Side chains at the interface of a minibinder and a PTS EIIA domain

The starting design was a 65-residue minibinder of three helices, modelled against a PTS EIIA type-2 domain-containing protein from Bacillota.

Target sequence: MNDTLICDELCELDLDVRSTDEFFEVMSKKAKDLGYVTEQFLSAIKKREQDYPTALPVKPYPVAIPHSDPINIVKQFIAPVRLKNAISWCEMANNDSILSVQIVFLLGFKREEGHVEILQLLLQNFQNEDTMESLLKAATKEEFLEIVKQMEGL

Starting design: MERERIRRMAREAVREAEKYLDTGDKTIRGLYDQLKELLKDPEGDIIIALLKVYYVYIIIKIRSQ

The predicted pose of the binder on its target:
Amino acid sequence: MNDTLICDELCELDLDVRSTDEFFEVMSKKAKDLGYVTEQFLSAIKKREQDYPTALPVKPYPVAIPHSDPINIVKQFIAPVRLKNAISWCEMANNDSILSVQIVFLLGFKREEGHVEILQLLLQNFQNEDTMESLLKAATKEEFLEIVKQMEGL
Amino acid sequence: MERERIRRMAREAVREAEKYLDTGDKTIRGLYDQLKELLKDPEGDIIIALLKVYYVYIIIKIRSQ
């Protein structure tokens, strides 16, 4: 009945991590324990982010969109996460550029072709500064999720 | 069908990025190089390609303002 990929149980408000490695360790364990990813997801997502950084310098603040190969995904998800403190994240396509990221969308797409439309929608919403600002200002996890789900819209 | 549509979008984004290579912008150069490399493989990762396509247009817009 709920068709959204936005995954409430993988949403984190003010997650306390110090690095991208720590972010992946925490989120991979949670996703594995809940049955969303394989055992190999952690090593794969770390390697993929190292090879293909995903931080985007959108306004009013940078956002990261890490994702793994579909083989490591058991159930599809979009995990919206706000970090307690912004952390350093390498800019997409520019290894010399480090961005200060506080909002992360961890992407678990099982099929490459089935999610092009939703990915396009997400990326378009990142250009809406009012929406992105409200994500940072959300006071509760419920408010944060509601804002994200309105972005998703389906 | 969707793979070929994204690959067409990627080829178009490469052409757009090429117009800005003489600016010396490292991000645009990176996007250009990486998309070209992805396109050499018919089985290339279309999710990565799509992300980079959108980033080409985002970064060009930012740099034009």

The binder's third helix lay across a hydrophobic patch formed by target Ile65, Met92, Leu119 and Leu123. Its second helix met the target loop running from Glu91 to Asp96, and its first rested on target Val116. All structures and outcomes described here were computed with a structural model and have not been verified by measurement. Each mutant was built from, and compared with, the best design so far, called the parent sequence.

The first mutant combined T27Y and L51W. Binder Thr27 had hydrogen-bonded to target Glu91 and Asn94, while Leu51 sat on the hydrophobic patch. The predicted outcome was a looser binder, so the parent sequence stayed. No reliable placement emerged; tryptophan may have crowded the patch, or the threonine's hydrogen bonds may have been missed.

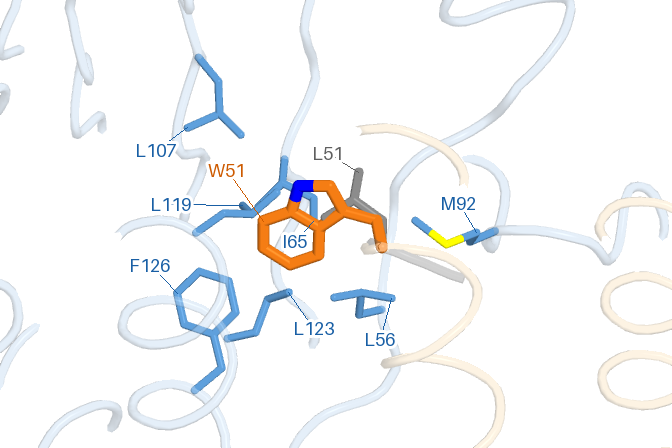
L51W overlaid on the earlier pose near target Ile65, Met92, Leu119 and Leu123, with the old side chain gray, the new one orange and target residues blue. Each close-up shows one of several predicted models, with close polar atoms joined by dashes; only those that persist from model to model count as bonds in the text.

Next, L51P changed the same leucine, and I48Q replaced an isoleucine lying against target Arg48 and Tyr52. Together they raised predicted affinity, and this mutant became the parent sequence. Binder Pro51 kept the leucine's partners, Gln48 only grazed the target, and Gln34 reached target Tyr52. Compact proline may have suited the patch, though neither substitution was tested alone.

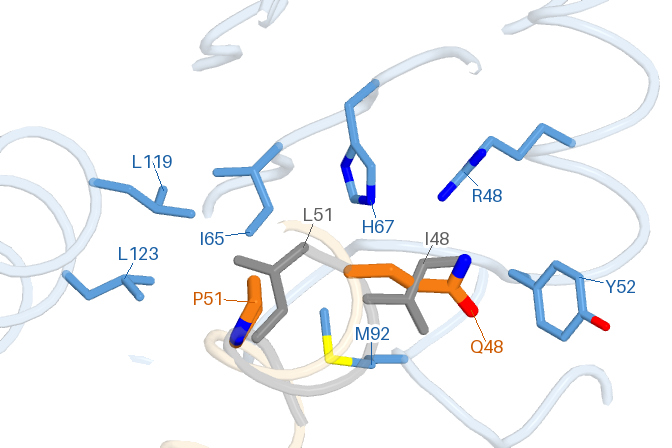
L51P and I48Q among target Arg48, Tyr52, Ile65, Met92 and Leu119.

Q48K altered that glutamine, which had brushed target Arg48, Tyr52 and His67. With lysine in place, the binder was predicted to fall far short of the parent sequence. Its position on the target became uncertain, plausibly because target Arg48 repelled the added positive charge.

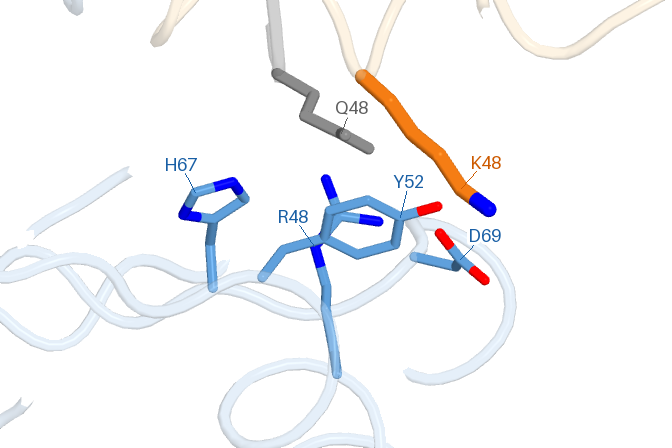
Q48K beside target Arg48, Tyr52, His67 and Asp69.

I47L and Y54S came together. Binder Ile47 had touched target Phe109 and Leu119, and Tyr54 had touched target Leu123 and Gln124. The computed result was weaker binding. The new leucine met target Glu112 instead, and serine retained only Leu123, suggesting poorer coverage of the target's hydrophobic surface.

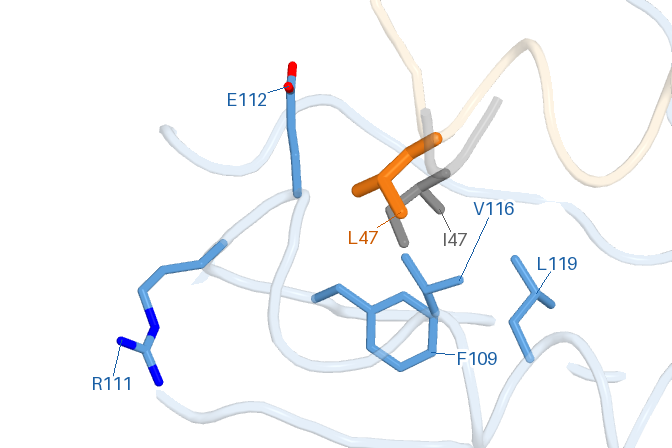
I47L near target Phe109, Glu112 and Leu119.

L50F enlarged a leucine resting on target Val116, Leu119 and Gln120. It left predicted affinity about unchanged and was not kept. The ring also reached target Leu123, but binder Arg5 lost its hydrogen bond to target Gln120, perhaps cancelling the gain.

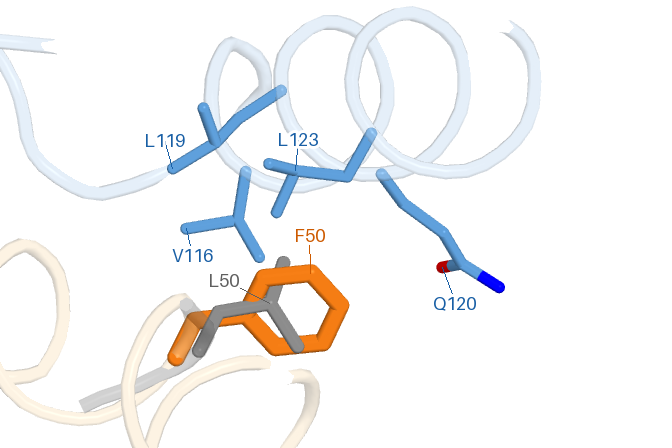
L50F against target Val116, Leu119, Gln120 and Leu123.

Q48E and Y54L replaced the glutamine near target Arg48 and the tyrosine on target Leu123 and Gln124. With both in place, the binder was predicted to outbind the parent sequence, and they were carried forward. Binder Glu48 formed a salt bridge with target Arg48, hydrogen-bonded to His67 and leaned on Tyr52. Binder Leu54 covered target Leu119, Gln120 and Leu123, while Arg5 and Met9 of the first helix settled onto target Val116. Complementary charge, a better hydrophobic fit or both could explain the gain.

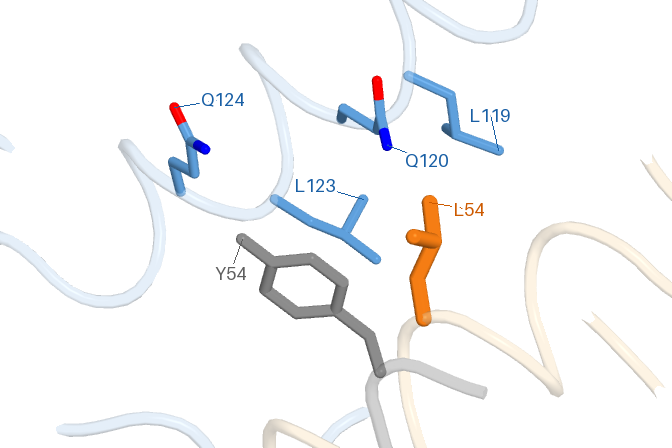
Y54L beside target Leu119, Gln120, Leu123 and Gln124.

L31F and Y55I followed. Binder Leu31 had touched target Ala93, while Tyr55 lay against target Leu56, Pro57 and Met92 and hydrogen-bonded to Glu91. The prediction was a far looser binder, with no dependable bound arrangement. Isoleucine has neither tyrosine's reach nor its hydroxyl, a possible cause, although the added phenylalanine could also have interfered.

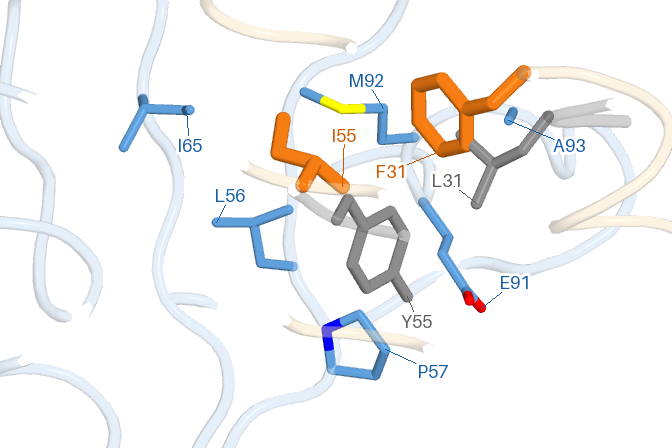
Y55I and L31F near target Leu56, Pro57, Glu91, Met92 and Ala93.

E2I and Q65S changed the binder's ends, where Glu2 had skimmed target Glu112, His115 and Val116, and Gln65 had just reached target Lys59. The pair sharply lowered predicted affinity. Binder Ile2 met target Glu113 and Val116, but Ser65 found no lasting partner. Binder Arg5 and Met9 came off target Val116, and Leu54 off target Leu119, so the new contact may have displaced more useful ones.

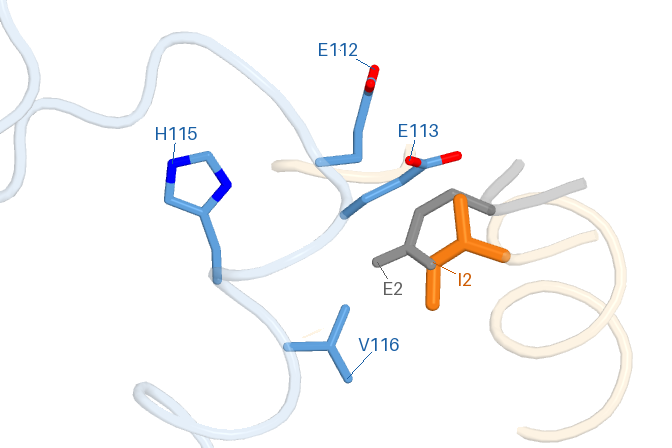
E2I beside target Glu112, Glu113, His115 and Val116.

G30P and I47A replaced a glycine close to target Ala93 and an isoleucine that by then rested on target Pro70. With these in place, the modelled binder greatly underperformed the parent sequence and could not be placed with confidence. Proline may have distorted the second helix, or alanine may have been too small to fill the isoleucine's space.

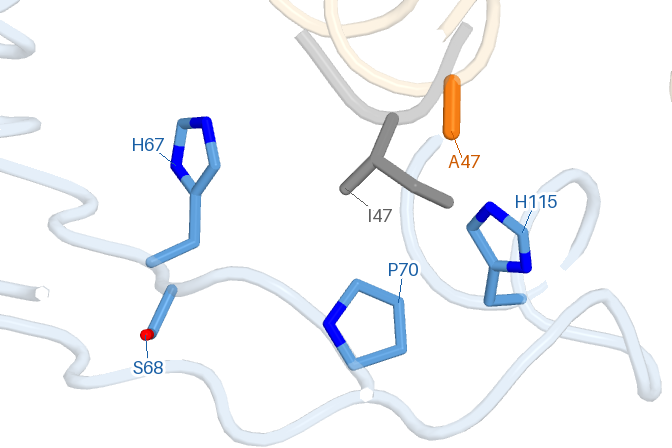
I47A overlaid on the earlier pose near target His67, Ser68, Pro70 and His115.

I47S changed that isoleucine again, together with D45G, at a loop aspartate salt-bridged to target Arg48. The expected outcome was much weaker binding, and no clear binding position emerged. Lost hydrophobic contact, lost charge and a more flexible loop were all plausible causes.

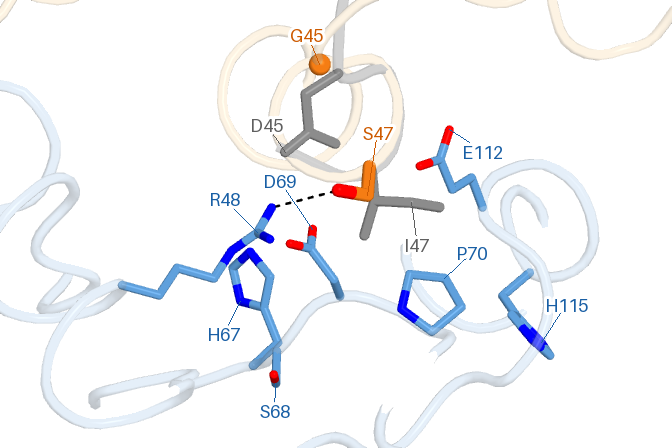
I47S and D45G near target Arg48, Asp69, Pro70 and Glu112.

K26T removed a lysine that formed a salt bridge with target Asp96. The substitution lowered predicted affinity. Threonine hydrogen-bonded to target Asn94 and some packing appeared elsewhere, but these apparently did not make up for the lost charge pair.

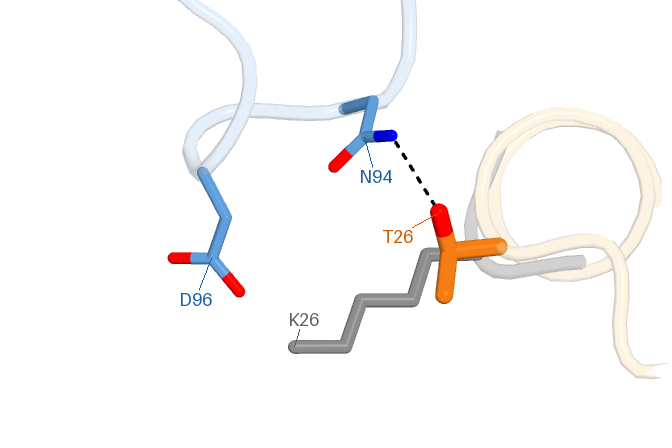
K26T beside target Asn94 and Asp96.

L38F changed a second-helix leucine that had no persistent contact with the target. With phenylalanine in place, the binder was predicted to outbind the parent sequence, which it then replaced. The ring also stayed clear of the target, yet binder Ile46 now met target Glu112, Ile62 met target Pro57, and Gln65 hydrogen-bonded to target Lys59. The effect was presumably indirect, perhaps a shift in how the binder's helices fitted together.

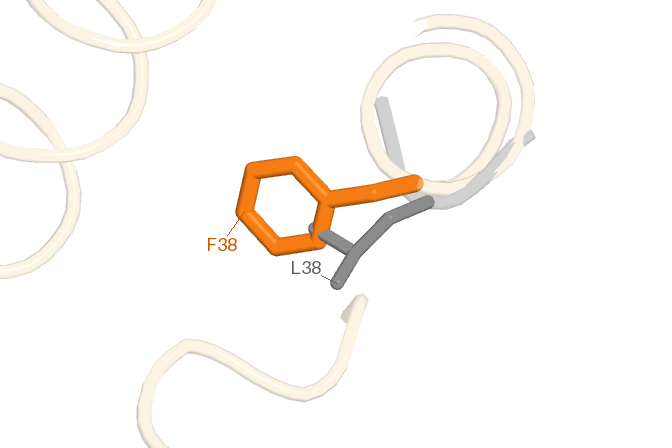
L38F, with no target residue near enough to draw.

R15E and I62R came next. Binder Arg15 had no regular target partner, whereas Ile62 lay on target Pro57. The predicted outcome was a looser binder. Binder Glu15 remained out of contact, Arg62 hydrogen-bonded to the backbone of target Pro57, and Gln65 lost its bond to target Lys59. Trading nonpolar packing for a hydrogen bond may have been unfavorable, though the charge reversal could have contributed.

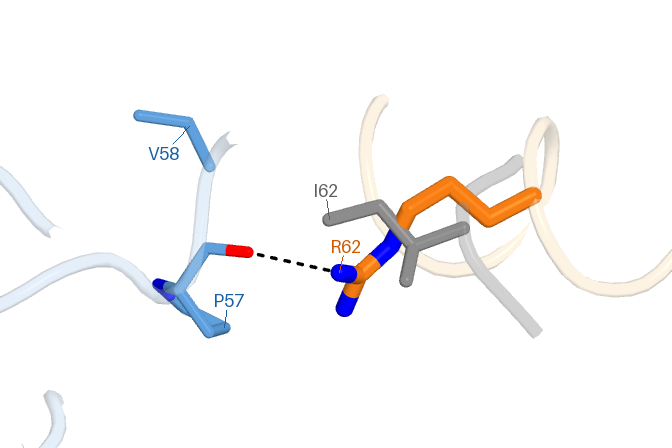
I62R beside target Pro57 and Val58.

D45Y and P51Y replaced the aspartate paired with target Arg48 and the proline on target Met92 and Leu119. They greatly reduced computed affinity. Binder Tyr45 lay against target Arg48 and Pro70, and Tyr51 reached target Ile65, His67, Leu107 and Leu119. However, binder Gln34, Ile47 and Glu48 lost their packing on target Ala93, Pro70 and Tyr52, respectively, as though the large rings had pushed neighboring surfaces apart.

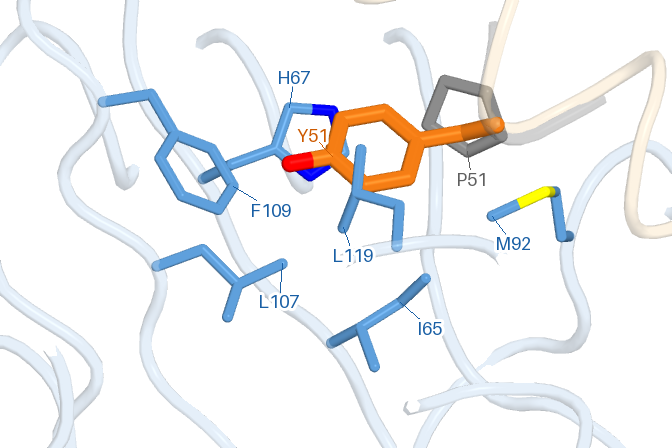
P51Y among target Ile65, His67, Met92, Leu107 and Leu119.

P51R and K52M changed adjacent binder residues that both touched target Met92. With this pair in place, the binder was expected to bind far more weakly than the parent sequence. Binder Arg51 hydrogen-bonded to target His67 and the Ile65 backbone but came close to target Arg48, while Met52 hardly reached target Met92. A positive charge on a hydrophobic patch, beside another positive charge, probably cost more than the hydrogen bonds returned.

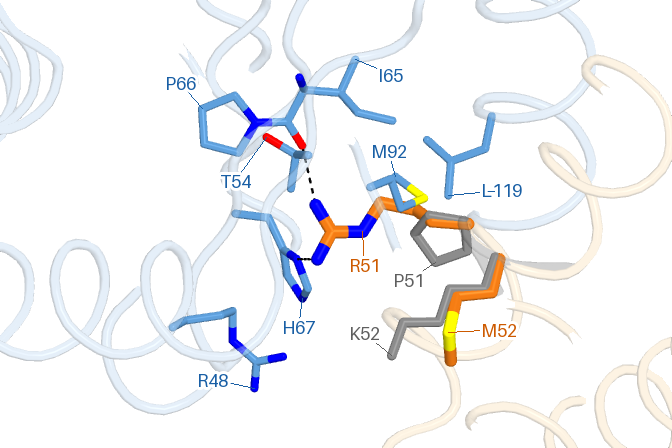
P51R and K52M near target Arg48, Ile65, His67 and Met92.

Q34F and E48F replaced a glutamine on target Ala93 and a glutamate that still touched target Tyr52 but no longer held its salt bridge. Predicted binding was on par with the parent sequence, which was retained. Binder Phe34 met target Tyr52, and Phe48 lay against target Arg48, His67, Ser68 and Asp69. The aromatic packing may have been offset by poorer electrostatics, since binder Asp45 lost its salt bridge to target Arg48 and binder Lys52 came near that arginine.

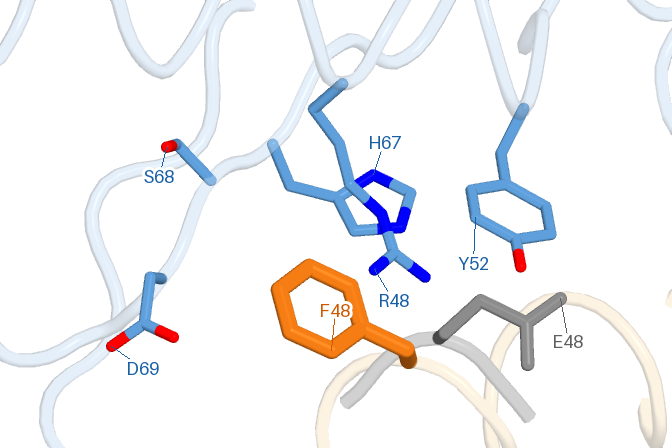
E48F among target Arg48, Tyr52, His67, Ser68 and Asp69.

The best design overall carried L38F, I48E, L51P and Y54L relative to the start. It was predicted to bind far better than the starting design, and its interface was modelled with confidence.

Final design: MERERIRRMAREAVREAEKYLDTGDKTIRGLYDQLKEFLKDPEGDIIEALPKVLYVYIIIKIRSQ

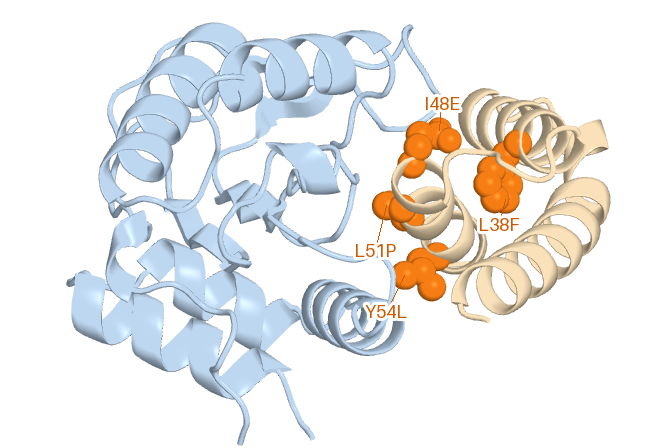
The whole final complex, with the target pale blue, the binder pale orange and side chains that differ from the start as orange spheres.

The predictions favored a third helix presenting compact nonpolar side chains to target Met92, Leu119 and Leu123, with proline at binder position 51 and leucine at 54, although each arrived with a second substitution. Position 50 accepted leucine or phenylalanine. Binder Ile47 and Tyr55 seemed worth keeping, again on the evidence of paired substitutions, as did the first helix's contact with target Val116. Single substitutions supported lysine at binder position 26, opposite target Asp96, and phenylalanine at 38, away from the interface.

Near target Arg48, the favored design carried the acidic Asp45 and Glu48, though a mutant with phenylalanine at 48 did about as well. The clearest thing to avoid was positive charge facing that arginine. The predictions also went against every mutant with tryptophan, tyrosine or arginine at binder position 51, suggesting that the center of this site prefers a modest, uncharged side chain.